# Shaping a minibinder for a Nitrococcus mobilis RES domain protein

The starting design is a 72-residue minibinder that rests its first and third helices, along with nearby loops, against a RES domain-containing protein from Nitrococcus mobilis. All structures and binding outcomes here are computed, not measured.

Target sequence: MGRNGSGIMSVRSDAGRIYPLSLVRLLQDNRRYQGTKAVSEGNRSDGFRPAFLDPDTNIVYPSCQADGRLAAVHCLEGLPDELVVSRDEAGHVLEAKPGLIAGFLYGGRFYSREEALRLSQEP

Starting binder: QKWFTDEQAYELNKIMKEIIKNGGKLSKENKTRMKKVIRSSKADKETRKMVLDSIKERISKKTYSELSKILL

On the binder's first helix, Tyr10 lies against target Tyr19 and Pro20, while binder Ala9, Asn13 and Met16 gather around target Val24. On the third helix, Met50 covers target Leu27 and Gln28. Nearby, binder Asp44, Glu46 and Thr47 hold target Arg31 through salt bridges and a hydrogen bond.

Each trial mutates the parent sequence, meaning the best binder so far, and mutations carry forward only if they improve on it.

## Around target Val24 and Arg31

Trial 1 changes Ala9 to Trp and Thr47 to Tyr, and is predicted to diminish binding. The alanine sits against target Val24, and the threonine hydrogen-bonds to target Arg31. Large rings may crowd these spots, but the variant has no reliable modelled placement to confirm that.

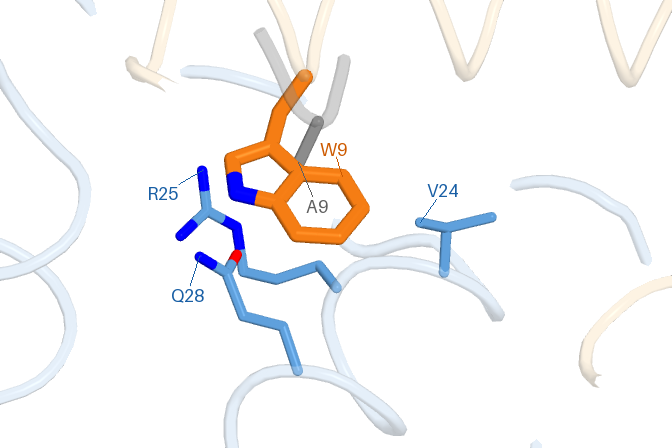
Ala9 to Trp, with the old side chain in gray, the new one in orange, and target Val24, Arg25 and Gln28 in blue. In every panel, a dashed line is a polar contact in that particular model; a bond that most other predictions lack is treated as absent in the text.

In trial 2, Ala9 to His and Asp44 to His are predicted to diminish binding. Histidine needs more room beside target Val24 and cannot replace the negative charge that Asp44, in a binder loop, offers target Arg31. Either could matter, and how this variant docks is uncertain.

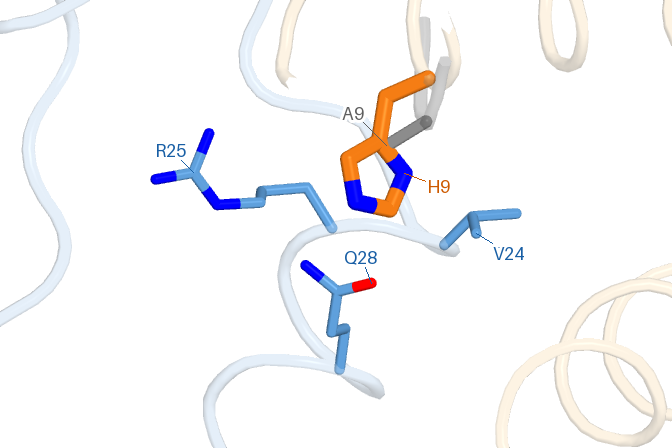
Ala9 to His, shown with target Val24, Arg25 and Gln28.

Trial 3 pairs Tyr10 to Val with Asn13 to His, and predicted binding diminishes. In the parent sequence, Tyr10 rests on target Tyr19 and Pro20, while Asn13 fits against target Ser22 and Val24 and hydrogen-bonds to the backbone of target Leu94. No dependable pose emerges, but valine probably covers less surface, and histidine may not reproduce the amide's bonding geometry.

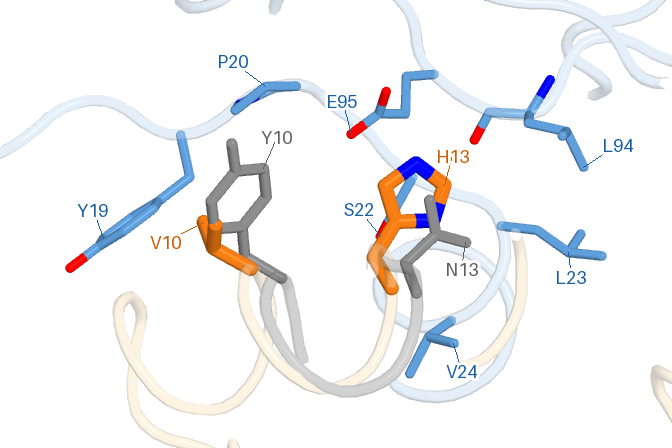
Tyr10 to Val and Asn13 to His, overlaid on the parent's pose near target Tyr19, Pro20, Ser22, Val24 and Leu94.

Tyr10 to Arg and Met50 to Tyr, in trial 4, are predicted to diminish binding. The first puts a charge where a ring meets target Tyr19 and Pro20. The second puts a rigid ring where a flexible chain meets target Leu27 and Gln28. Packing could suffer on both helices, though the new contacts cannot be established.

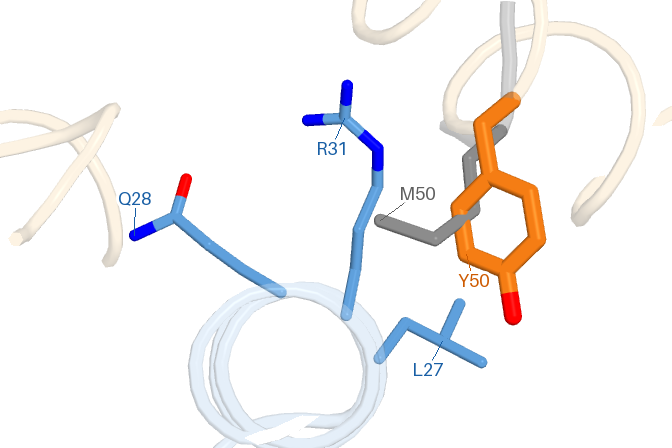
Met50 to Tyr, superimposed on the parent's pose beside target Leu27, Gln28 and Arg31.

Trial 5 makes Thr47 to Gln and Met50 to Glu, a combination predicted to diminish binding. Glutamine may be too long to keep threonine's hydrogen bond to target Arg31, and charged glutamate seems a poor partner for the hydrophobic target Leu27. With the binder's position unresolved, both ideas remain inferences.

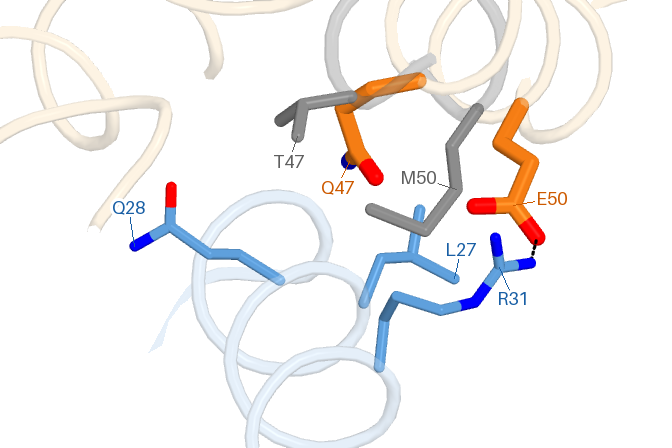
Thr47 to Gln and Met50 to Glu, with target Leu27, Gln28 and Arg31.

With Phe4 to Glu and Ala9 to Leu, trial 6 is predicted to diminish binding. Phe4, in the binder's opening loop, leans on target Gln28 and makes a backbone hydrogen bond to it. Glutamate lacks that aromatic surface, and leucine adds bulk by target Val24. Like the other variants that enlarge Ala9, this one finds no convincing pose, which hints at limited space, although each carries a second mutation.

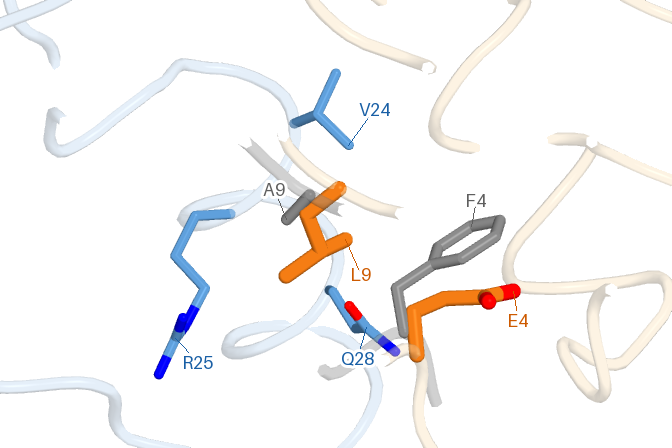
Phe4 to Glu and Ala9 to Leu, near target Val24, Arg25 and Gln28.

## The first helix and the opening loop

Trial 7 changes Lys17 to Val and Ile20 to Leu, and is predicted to boost binding. Lys17 lies along target Ser86 and Leu94 and forms a salt bridge with target Glu95. Valine keeps only the Leu94 contact. Binder Ile20 just grazes target Asp88, and its replacement has no consistent partner. A compact hydrophobic group may suit target Leu94 better than a mobile lysine, but the contacts alone do not explain the gain. Both mutations join the parent sequence.

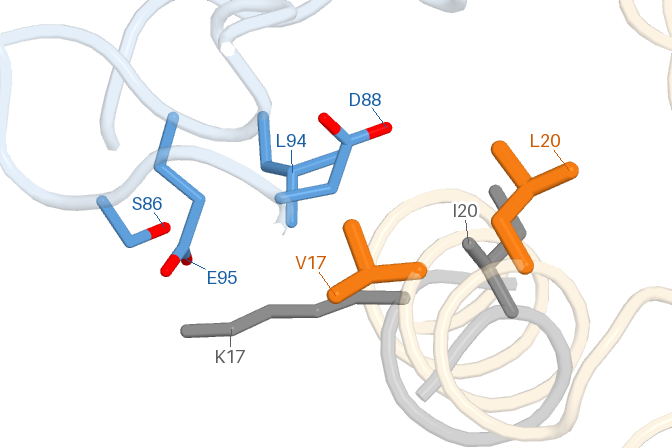
Lys17 to Val and Ile20 to Leu, with target Ser86, Asp88, Leu94 and Glu95.

In trial 8, Asp6 to Tyr and Lys21 to Glu are predicted to diminish binding sharply. In the current parent sequence, Asp6 touches target Tyr19 and forms a salt bridge with target Arg25, whereas Lys21, further along the helix, makes no lasting contact. Losing the charge pair is a plausible cause, but the variant cannot be placed reliably, and Glu21 may contribute.

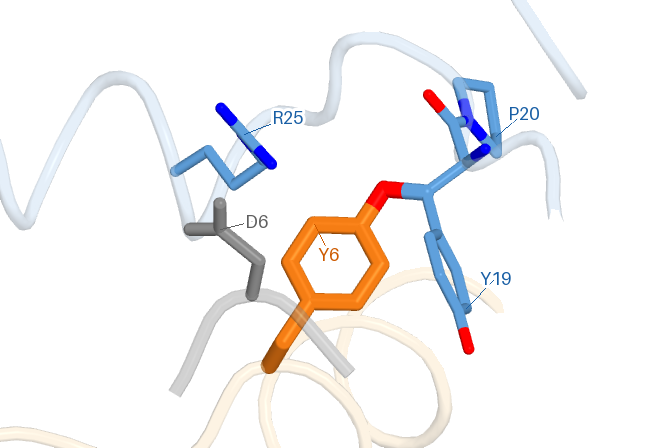
Asp6 to Tyr, beside target Tyr19, Pro20 and Arg25.

Trial 9 combines Trp3 to Ser with Asp6 to Glu, which diminishes predicted binding. Glu6 preserves the contacts with target Tyr19 and Arg25. The tryptophan spreads over target Gln28, Arg31 and Arg32, but serine reaches only Gln28, and binder Gln1 now meets target Arg31. The cost could come from the altered loop or from the longer acid at position 6.

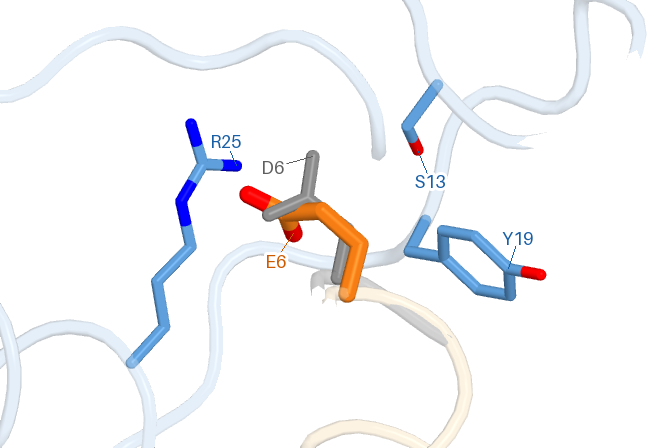
Asp6 to Glu, with target Ser13, Tyr19 and Arg25.

Trp3 to Tyr and Met50 to Tyr make up trial 10, and the pair is predicted to diminish binding. A smaller ring replaces the one over target Gln28, Arg31 and Arg32, and a bulkier group replaces the methionine on target Leu27. As in trial 4, the docking is unclear, so the shared Tyr50 is a reasonable suspect.

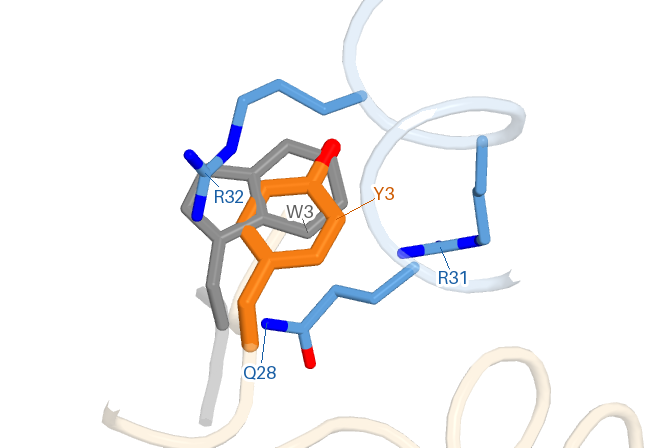
Trp3 to Tyr, near target Gln28, Arg31 and Arg32.

## Target Arg31, Leu27 and the Tyr19 loop

Trial 11 introduces Asp44 to Gln and Thr47 to Asp, and is predicted to diminish binding. The binder positions trade roles at target Arg31: Gln44 now hydrogen-bonds to it, while Asp47 lies against it and supplies the salt bridge. Binder Leu20 also picks up target Leu94. Since a salt bridge survives, its location may be what matters, with a charge less welcome at position 47.

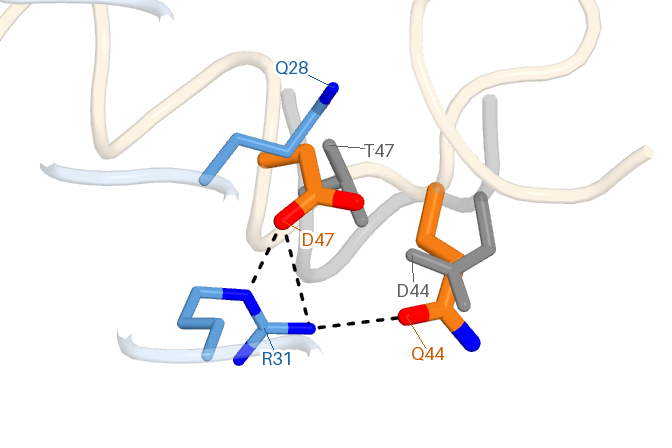
Asp44 to Gln and Thr47 to Asp, with target Gln28 and Arg31.

For trial 12, Tyr10 to Arg and Asp44 to Glu, the prediction is greatly diminished binding. Glutamate keeps the charge that pairs with target Arg31 but lengthens its reach, and arginine removes the ring lying on target Tyr19 and Pro20. There is no trustworthy pose to inspect, though another setback on replacing Tyr10 suggests that its ring is valuable.

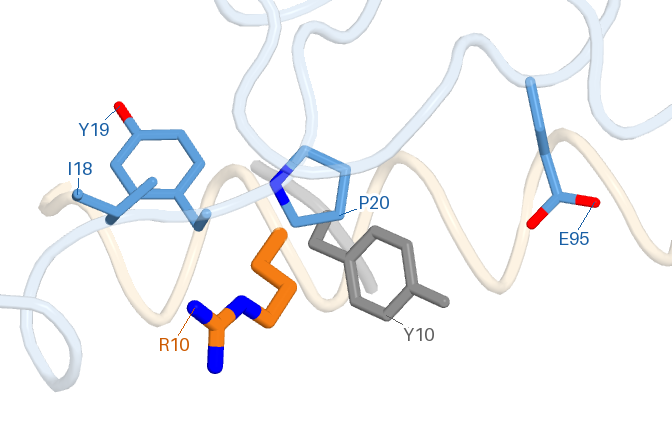
Tyr10 to Arg, among target Ile18, Tyr19, Pro20 and Glu95.

Gln1 to Phe and Met50 to Gln, in trial 13, are predicted to diminish binding. Neither residue at binder position 1 holds on to the target. Gln50 only brushes target Leu27 and Arg31, whereas methionine nestles against target Leu27 and Gln28. Elsewhere, binder Leu20 gains target Leu94 and binder Glu7 leaves target Tyr19. Poorer hydrophobic packing at position 50 is the likeliest explanation.

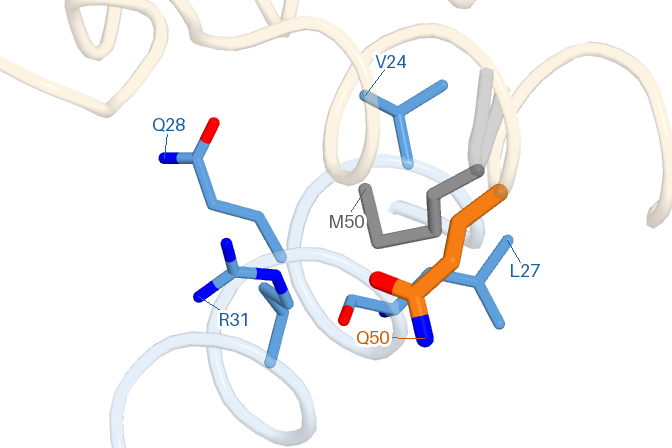
Met50 to Gln, with target Val24, Leu27, Gln28 and Arg31.

Trial 14 pairs Glu46 to Leu with Thr47 to Leu, and is predicted to boost binding. By now Glu46 makes only glancing contact with target Arg31, and Leu46 settles against that residue. Leu47 gives up threonine's hydrogen bond to lie across target Leu27, Gln28 and Arg31. Arginine has a hydrocarbon stem beneath its charged tip, so the leucines may cover the stem while binder Asp44 pairs with the charge.

The neighbors adjust too. Binder Met50 moves from target Gln28 to Arg31, binder Leu12 replaces Ala9 against target Val24, and binder Glu7 loses target Tyr19. Binder Lys2 ends up near the like charge of target Arg31. The parent sequence takes on both leucines.

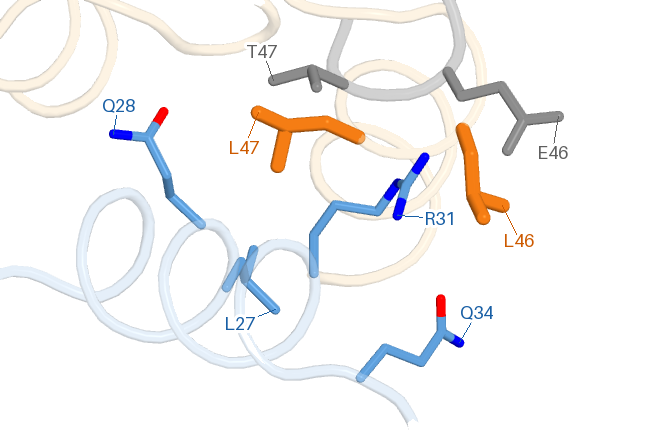
Glu46 to Leu and Thr47 to Leu, beside target Leu27, Gln28, Arg31 and Gln34.

## Around target Gln28

In trial 15, Leu46 to Gln and Val51 to Glu diminish predicted binding by a wide margin. Gln46 lets go of target Arg31. Val51 only skims target Leu27, while Glu51 hydrogen-bonds to target Gln28, and the whole binder shifts. Binder Val17, Lys21 and Ser54 gain contacts with target Glu95, Leu94 and Gln28, respectively. Binder Trp3 loses target Gln28 and Arg31, and binder Lys2 moves away from that arginine. The new contacts apparently cannot make up for the packing lost around it.

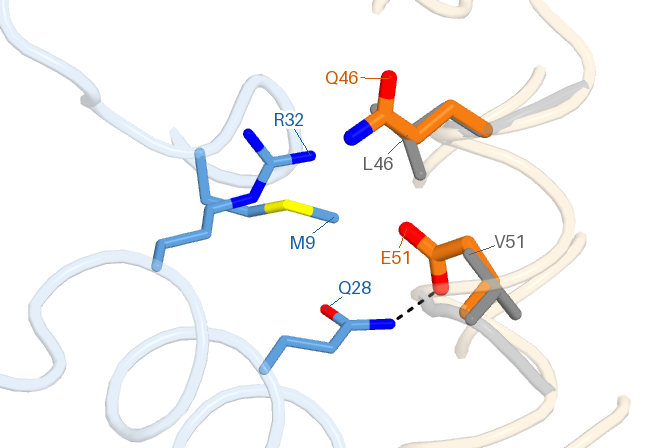
Leu46 to Gln and Val51 to Glu, with the old binder overlaid on the new pose near target Met9, Gln28 and Arg32.

Gln1 to Ser and Trp3 to Gly, in trial 16, are predicted to boost binding. Binder position 1 still has no stable partner, and glycine trades tryptophan's broad coverage for a faint touch on target Gln28. However, binder Lys2 is no longer close to target Arg31, and binder Lys14 gains packing and a salt bridge with target Glu95. A more flexible loop may relieve charge repulsion and let the first helix settle. Shrinking Trp3 in trial 9 involves a different replacement, partner mutation and parent sequence, so small size alone may not be enough. Both mutations are kept.

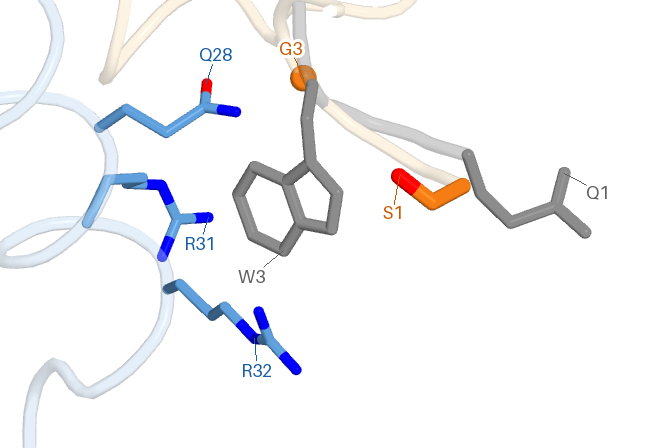
Gln1 to Ser and Trp3 to Gly, with target Gln28, Arg31 and Arg32.

## The whole interface

The best design comes from trial 16 and carries Gln1 to Ser, Trp3 to Gly, Lys17 to Val, Ile20 to Leu, Glu46 to Leu and Thr47 to Leu. Together they are predicted to boost binding greatly over the start, with a confidently modelled interface.

Final binder: SKGFTDEQAYELNKIMVEILKNGGKLSKENKTRMKKVIRSSKADKLLRKMVLDSIKERISKKTYSELSKILL

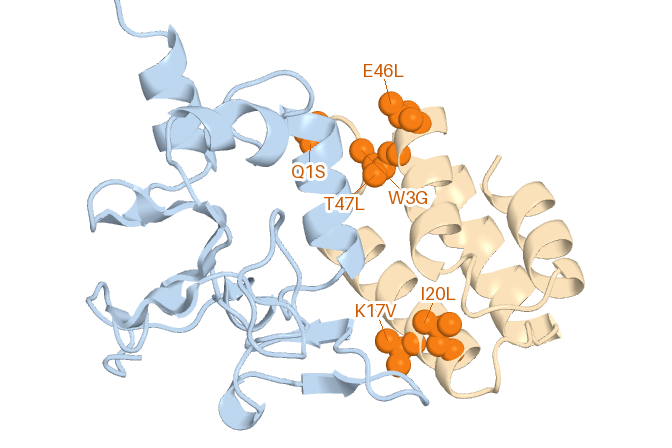
The final complex, with the target in pale blue, the binder in pale orange and the side chains that differ from the start as orange spheres.

On the binder's first helix, the predictions favor a short acid at position 6 near target Tyr19 and Arg25, and an aromatic ring at 10 against target Tyr19 and Pro20. Target Val24 is surrounded by binder Phe4, Leu12, Met16 and Asn13, whose amide bonds to the backbone of target Val24 and Leu94. Hydrophobic side chains at binder positions 17 and 20 cover target Leu94, while binder Lys14 and Arg58 pair with target Glu95 and Asp88.

Around target Leu27 and Arg31, the favored arrangement is aspartate at binder position 44, leucines at 46 and 47, and a flexible methionine at 50. Glycine at binder position 3 appears to suit this setting.

Because the mutations come in pairs, each single-position preference is an inference. Taken together, the predictions argue against enlarging binder Ala9, removing the ring at 10, replacing Asp6 or Asp44, or putting polar, charged or bulky aromatic side chains into the third helix's hydrophobic patch.